Target, a DUF4240 domain-containing protein from a Planctomycetota bacterium: MTEQEFWKLIDGSRKKGNGDLDEQSEQLRQALSKLTSAELVAFDHALTRLQFQAYTWELWGAAYLINGGCSDDGFDYFTNWLIAQGEQVYREALKSPDSLVTVAQPDDEHEFEELSYLAHELYEEQNDDDIPESGLRRPGSPAGDDWDFDDDNEMSQRYPKLWAKFSDA

Starting design, a 69-residue minibinder: SASGLSDDDLEFIESWAETAVSRLASGTIDEEQVEREADWLEEMFSPELAPEVREEYLAALEELKEARQ

Predicted starting complex, target first:
Amino acid sequence: MTEQEFWKLIDGSRKKGNGDLDEQSEQLRQALSKLTSAELVAFDHALTRLQFQAYTWELWGAAYLINGGCSDDGFDYFTNWLIAQGEQVYREALKSPDSLVTVAQPDDEHEFEELSYLAHELYEEQNDDDIPESGLRRPGSPAGDDWDFDDDNEMSQRYPKLWAKFSDA
Amino acid sequence: SASGLSDDDLEFIESWAETAVSRLASGTIDEEQVEREADWLEEMFSPELAPEVREEYLAALEELKEARQ
Repeated sequence: MTEQEFWKLIDGSRKKGNGDLDEQSEQLRQALSKLTSAELVAFDHALTRLQFQAYTWELWGAAYLINGGCSDDGFDYFTNWLIAQGEQVYREALKSPDSLVTVAQPDDEHEFEELSYLAHELYEEQNDDDIPESGLRRPGSPAGDDWDFDDDNEMSQRYPKLWAKFSDA
Repeated sequence: SASGLSDDDLEFIESWAETAVSRLASGTIDEEQVEREADWLEEMFSPELAPEVREEYLAALEELKEARQ
């Protein structure tokens, strides 16, 4: 499965979910249930690559601002939510996380834990075994340089649009 | 392949370089940060592949920078 085929599955699930992550998850599971074991492996490995590409301090700062704090697990779930928004939103956010002002809302949930498990669960049902490792390793720290996510000057300068939308200062 | 990057690996490295070039052009990161990202990418792959990963990333960066001129 190519990365473009991965995004087609995501886009199909997103459109059918119509803004509801639980419905999107169910639709994606239904689409994945039709795949072969090899296609499930390719889906999970593509997902892994996209999760690793998002492993940056700049995106984490945006997640921290959007969700009002962001643990290690919370960032993983935020990354899944971002991927679930589709390729264009994902690519623009990697270039400039402030672009998320167009899709993130204060009252919404920006965490999608289940995305990490769907292919694994289906693969295990078909094979009684886990999906093979991709051969990639997540680096010990996010790409880029960190800063204090509680520093209002840094956050408002880095994320002016998100700051205006999510900050009640 | 035990000694080479797969097509998926090459596509991933190209995608990373594309994002880096965009951020460099907008002034979000500088050349020193772009260089450190090569170290970060090498960490994802086995040590035997690290020189090839760096070479592919830097080549992709140069190609993408030239395309934007």

All structures and binding outcomes here are computed predictions, with nothing measured in an assay.

The binder meets the target with two helices and a loop. On its first helix, Asp8 and Phe12 lie against the target's Arg49, Phe12 and Trp16 touch Gln53, and Ser15 hydrogen bonds to Gln53 and Arg91. Further along, Thr19, Ser22 and Arg23 gather around the target's Lys95, with Thr19 also reaching Leu94.

On the binder's second helix, Arg36 pairs with the target's Asp145, while Trp40, Glu43 and Met44 surround Pro139 in a long target loop. Just past this helix, the binder's Phe45 rests on the target's Leu136.

## Candidate 1: E11K+R23Y

The E11K+R23Y variant's predicted engagement with the target fades sharply. On the binder's first helix, Glu11 sits near the target's like-charged Glu3, while Arg23 forms a salt bridge with Glu58 and leans on Lys95. The variant has no reliable pose. Losing the bridge may outweigh any relief of repulsion, but the two substitutions cannot be separated.

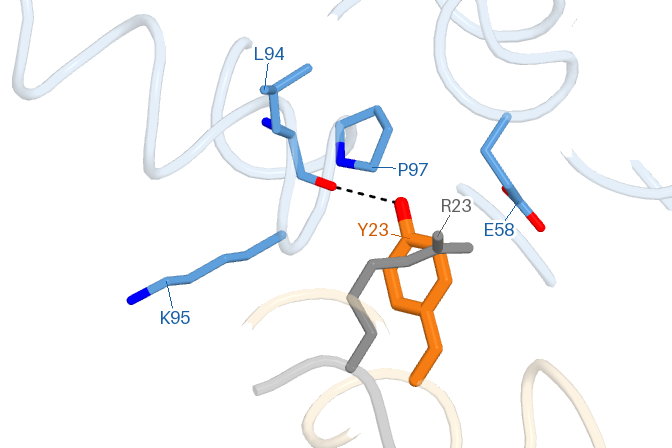
R23Y beside the target's Glu58, Leu94, Lys95 and Pro97, with the old side chain gray, the new one orange and target residues blue. The close-ups each come from a single predicted structure, whose polar contacts are dashed; the text follows the consensus of the predictions, so the two can differ.

## Candidate 2: D8M

Predicted affinity following D8M is about unchanged. The binder's Asp8 touches only the target's Arg49, whereas the longer methionine also reaches Ala42, His45 and Ala46. Elsewhere, the binder's Glu11 gains a hydrogen bond to the backbone of Glu3, and Trp16 loses the target's Ala143. The wider contact brings no net benefit, so Asp8 stays.

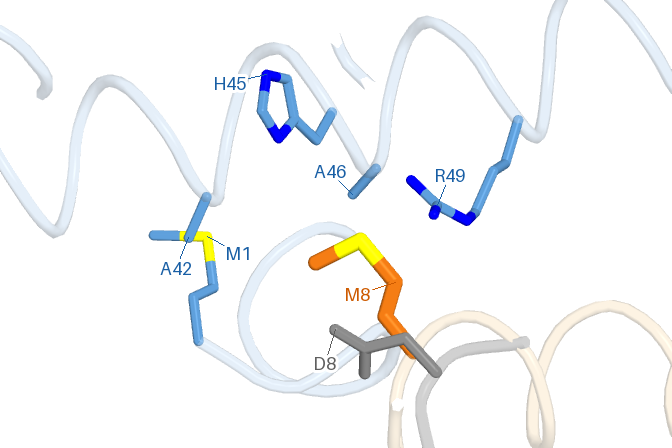
D8M with the target's Met1, Ala42, His45, Ala46 and Arg49.

## Candidate 3: S22R

S22R is predicted to impair binding severely. Both serine and arginine lie against the target's Lys95, so the contacts alone do not explain the drop. Repulsion between neighboring positive side chains is a plausible cause.

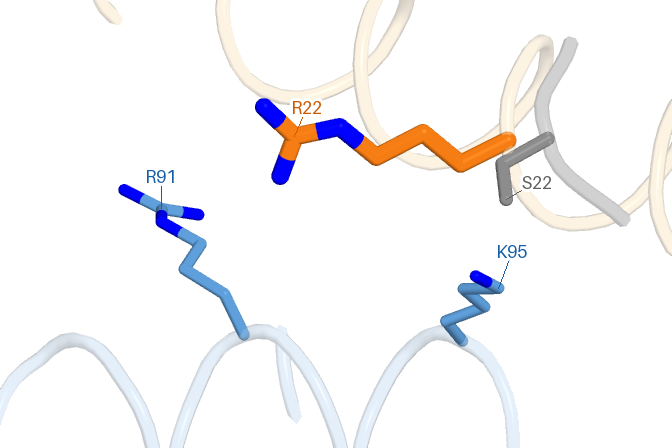
S22R near the target's Arg91 and Lys95.

## Candidate 4: R23E

In the R23E variant, the modelled interaction is weakened. The binder's salt bridge to Glu58 and its contact from this position to Lys95 disappear. It docks differently, with the new glutamate paired to the target's Arg49. This suggests that a positive charge facing Glu58 helps set the original pose.

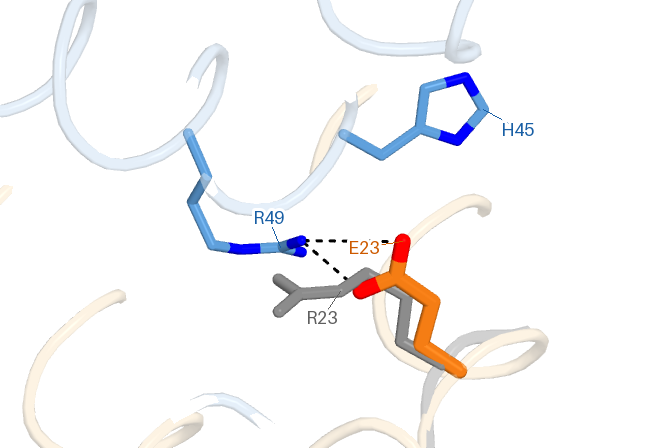
R23E with the target's His45 and Arg49, the old binder overlaid on the new pose.

## Candidate 5: R36Y

The R36Y variant's engagement likely falls steeply. Arg36, on the binder's second helix, forms a salt bridge with the target's Asp145. Neutral tyrosine cannot supply that charge pairing, and no dependable pose emerges, so the bridge may be an anchor.

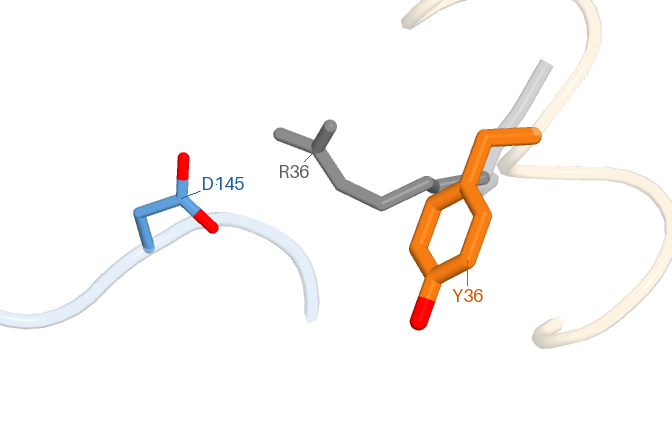
R36Y next to the target's Asp145.

## Candidate 6: D9N

Computed affinity following D9N turns out higher. Asp9, on the binder's first helix, only grazes the target's Leu136, and asparagine brushes both Leu136 and Arg49. Such faint contacts do not explain the gain, though a small, uncharged polar group may suit this edge. D9N is carried forward in the new running best.

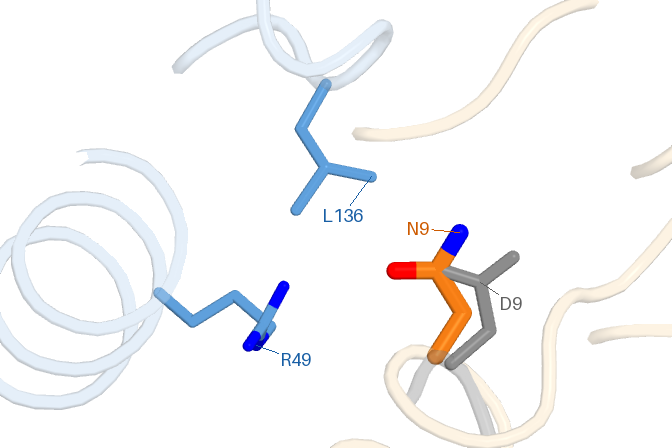
D9N with the target's Arg49 and Leu136.

## Candidate 7: M44E

M44E is predicted to damage binding badly. The binder's Met44 nestles against the target's Phe52, Leu136 and Pro139, and the backbones of Met44 and the target's Arg137 share a hydrogen bond. With glutamate, the model settles on no convincing pose, probably because burying a charge among these nonpolar groups is costly.

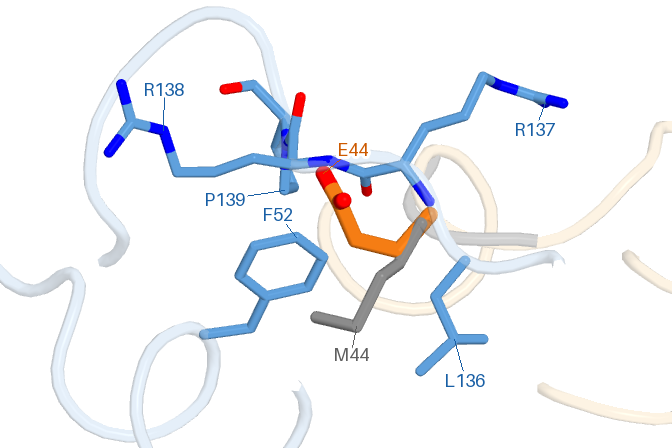
M44E overlaid on the earlier design's pose, with the target's Phe52 and Leu136 through Pro139.

## Candidate 8: N9M

In the N9M variant, the predicted interaction is weakened. Methionine gives up asparagine's light touch on the target's Arg49 and skims Ser134, Gly135 and Leu136. The backbone of the binder's Ser15 gains a hydrogen bond to Gln53. These changes give no clear cause, but being uncharged is evidently not enough at this position, and Asn9 stays.

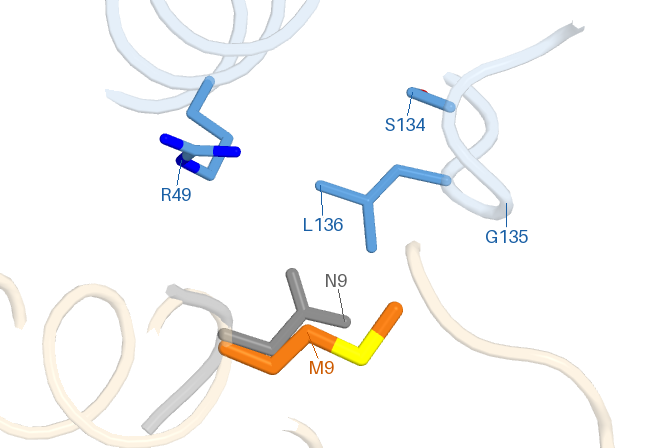
N9M with the target's Arg49, Ser134, Gly135 and Leu136.

## Candidate 9: W16I+S22D

The W16I+S22D variant's engagement likely intensifies. In the running best, Trp16 touches the target's Gln53, Thr56 and Ala143, while the smaller isoleucine keeps only Gln53. Aspartate retains Ser22's contact with the target's Lys95 and adds a salt bridge to it.

The binder's Trp40 now reaches Phe52 and Gln53 and leaves Pro142, and its Thr19 loses Lys95. Isoleucine may make room for Trp40, and the new charge pair fits the poor result with Arg22, but neither substitution is tested alone. Both enter the running best alongside D9N.

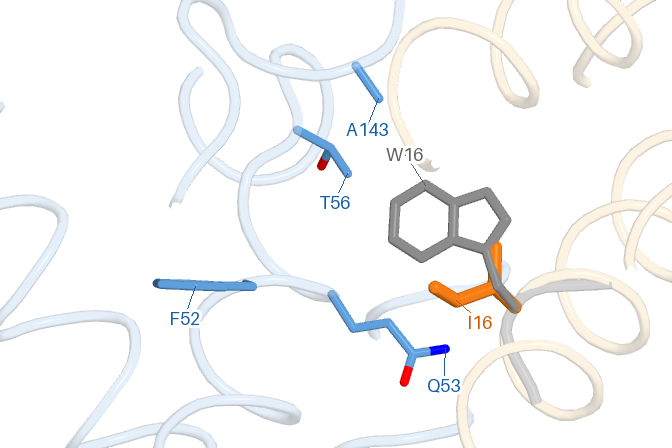
W16I with the target's Phe52, Gln53, Thr56 and Ala143.

## Candidate 10: D39N

Modelled affinity following D39N is essentially unchanged. This position on the binder's second helix makes no lasting target contact as either residue, which may be why its charge matters little. The substitution is not kept.

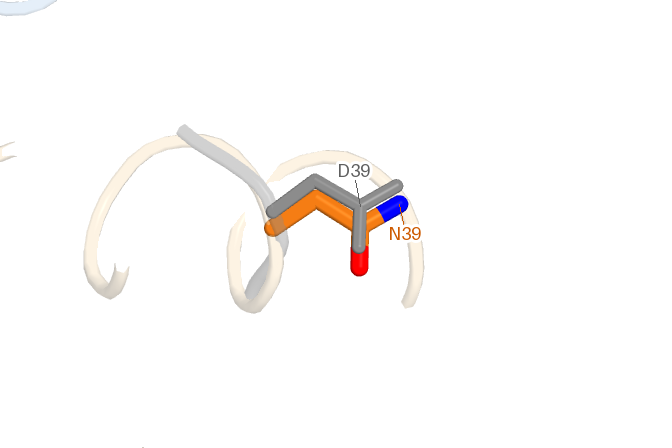
D39N, with no target residue close enough to draw.

## Candidate 11: S46P

S46P leaves predicted binding about where it is. Ser46, in the binder's loop, has no stable target contact, and proline only brushes the target's Gly135. The loop seems to tolerate the rigid ring without benefit, so serine stays.

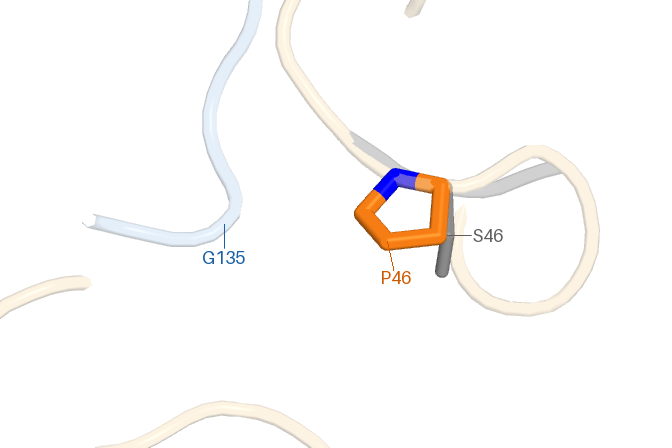
S46P near the target's Gly135.

## Candidate 12: E55Q

In the E55Q variant, the computed interaction is preserved. Neither glutamate nor glutamine at this site on the binder's third helix holds a contact with the target, so the lost charge probably goes unfelt. The running best stands.

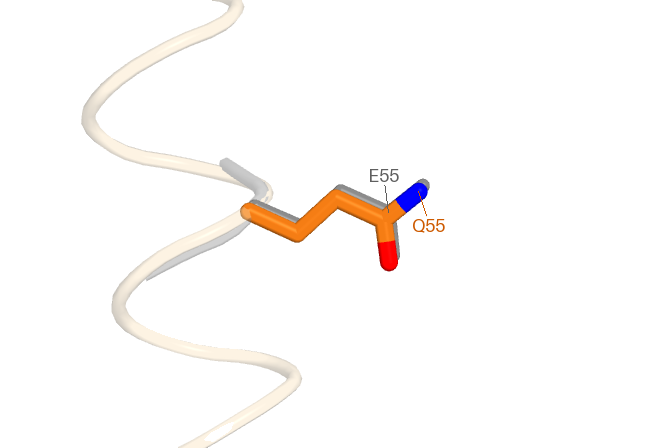
E55Q, with no target residue within drawing range.

## Candidate 13: S46P+P51D

The S46P+P51D variant's engagement likely remains steady. The binder's new Pro46 again grazes the target's Gly135, and position 51, on the third helix, stays out of regular contact as proline or aspartate. Neither substitution is adopted.

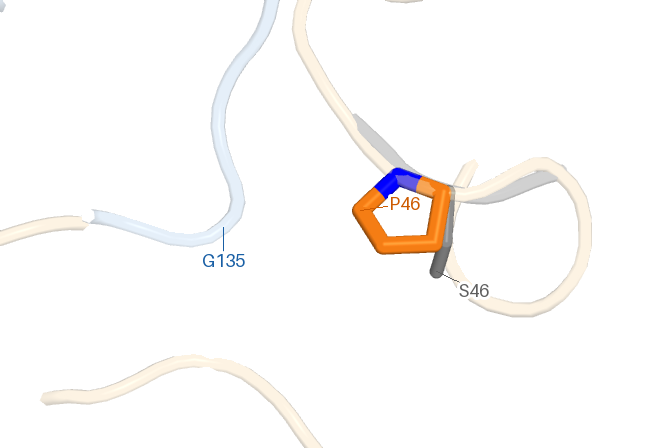
S46P, from the double substitution, beside the target's Gly135.

## Candidate 14: F45W

Predicted affinity following F45W is about the same. Tryptophan covers the target's Leu136 as phenylalanine does, and its backbone hydrogen bonds to Arg137, while the binder's Asp8 loses Arg49. Either aromatic ring appears adequate over the leucine, and Phe45 stays.

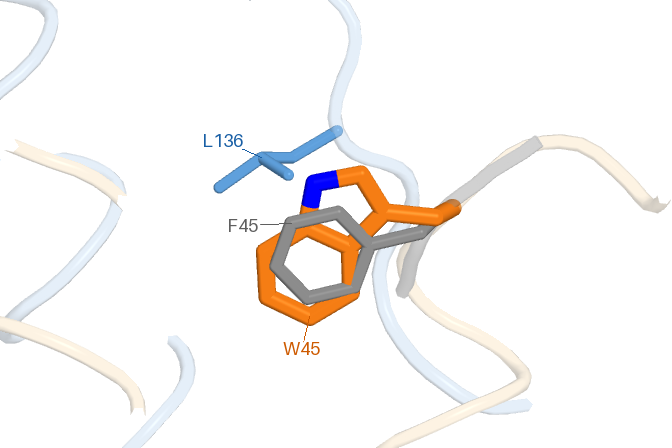
F45W against the target's Leu136.

## Candidate 15: R23H+W40V

R23H+W40V is predicted to impair binding greatly. The binder's Trp40 spans the target's Phe52, Gln53, Tyr55, Pro139 and Ala143 and hydrogen bonds to the backbone of Ser141. Valine has neither that breadth nor a side-chain donor, and the shorter, mostly neutral histidine is a poor stand-in for Arg23 opposite the target's Glu58. No trustworthy pose results, and either substitution could be responsible.

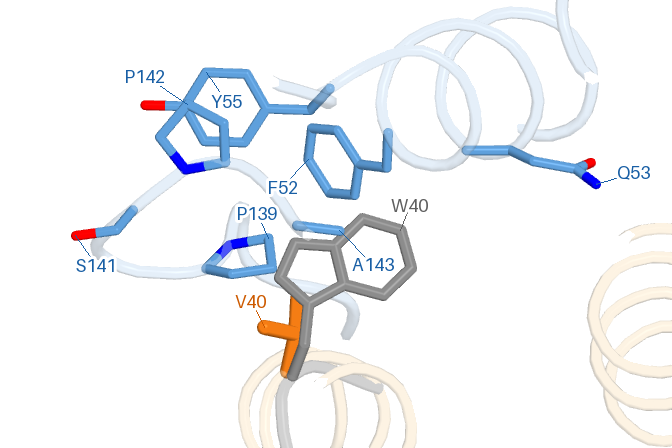
W40V overlaid on the earlier design's pose, with the target's Phe52, Gln53, Tyr55, Pro139 and Ser141 through Ala143.

## Candidate 16: F45V

In the F45V variant, the modelled interaction is much weakened. Valine loses the contact with the target's Leu136, and the pose shifts. The binder's Ser15 loses its hydrogen bonds to Gln53 and Arg91, and Thr19 leaves Leu94. Since tryptophan is tolerated here, a large side chain may be needed to keep the whole binder seated.

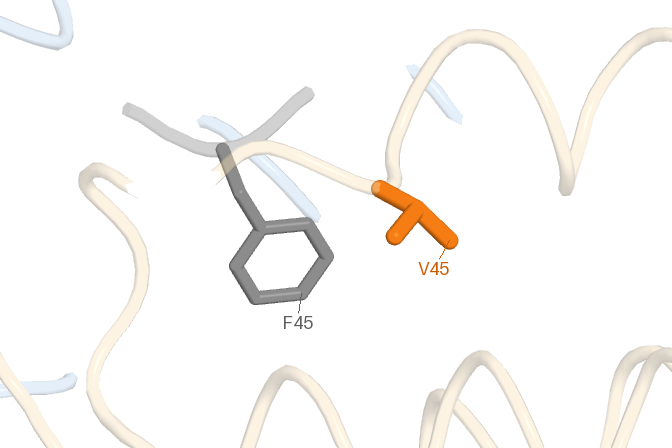
F45V with the old binder overlaid on the new pose and no target residue near enough to draw.

## Candidate 17: F12H+W40Y

The F12H+W40Y variant's predicted engagement drops sharply, leaving no reliable pose. The binder's Phe12 lies on the target's Arg49, Gln53 and Leu136, and histidine is smaller and more polar. Tyrosine may not match Trp40's broad packing or its bond to the target's Ser141 backbone. Aromatic character alone seems insufficient at one or both sites.

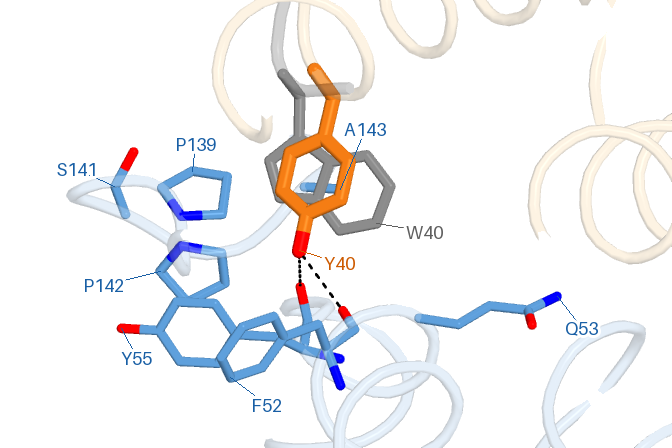
W40Y with the target's Phe52, Gln53, Tyr55, Pro139 and Ser141 through Ala143.

## Candidate 18: P51D+E62A

Computed affinity following P51D+E62A is roughly unchanged. Both positions are on the binder's third helix and lack persistent target contacts before and after, which fits the flat result. Neither is carried forward.

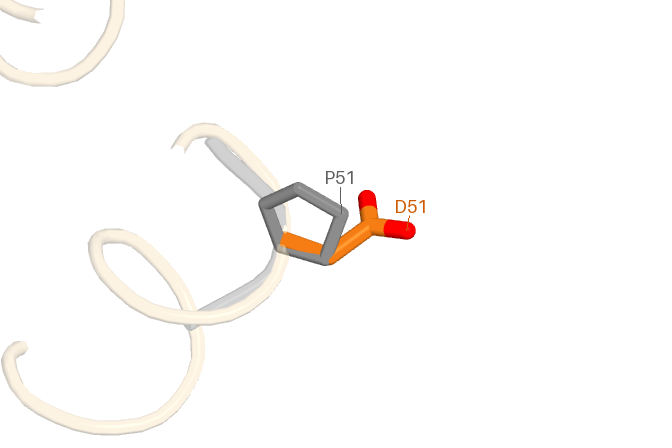
P51D, with no target residue close enough to show.

## Candidate 19: D22G+F45L

D22G+F45L is predicted to cut binding heavily, and the model cannot place the variant with confidence. Glycine removes the binder's salt bridge to the target's Lys95 and may loosen the first helix. Leucine replaces the aromatic ring over the target's Leu136. Each is a plausible cause, and their shares are unknown.

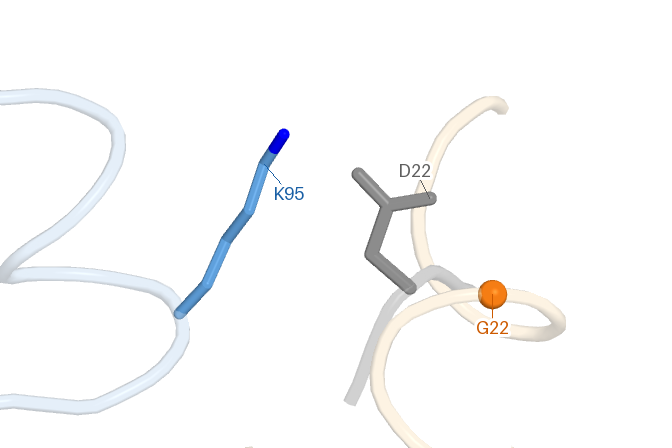
D22G overlaid on the earlier design's pose, beside the target's Lys95.

## The final design

The best design overall is candidate 9, which carries D9N+W16I+S22D. It has a confidently modelled interface and is predicted to bind far better than the start.

Final sequence: SASGLSDDNLEFIESIAETAVDRLASGTIDEEQVEREADWLEEMFSPELAPEVREEYLAALEELKEARQ

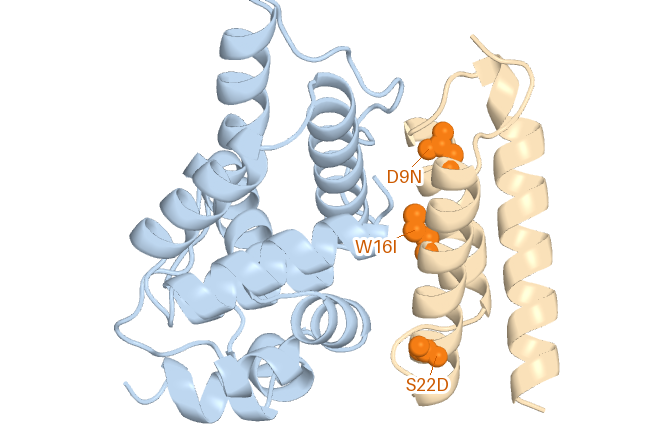
The whole final complex, with the target pale blue, the binder pale orange and side chains that differ from the start as orange spheres.

## What this target wants

The predictions favor a nonpolar core against the target's Phe52, Leu136 and Pro139. On the binder, that means methionine at 44, where glutamate is poorly tolerated, and phenylalanine or tryptophan at 45, where valine seems too small. Trp40 and Phe12 also look worth keeping, although they are only replaced in double substitutions.

Around this core, the predictions favor complementary charges: the binder's Arg23 facing Glu58, Arg36 facing Asp145, and Asp22 facing Lys95. The evidence for Asp22 is shared with Ile16, which accompanies broader packing by Trp40. Arginine at 22, glutamate at 23 and tyrosine at 36 are choices to avoid.

At binder position 9, asparagine is preferred to aspartate or methionine. Ser15 and Thr19 hold contacts with the target's Gln53, Arg91 and Leu94, but are untested. The substitutions tried at binder positions 8, 39, 46, 51, 55 and 62 barely move predicted binding, so these look like places with room for variation.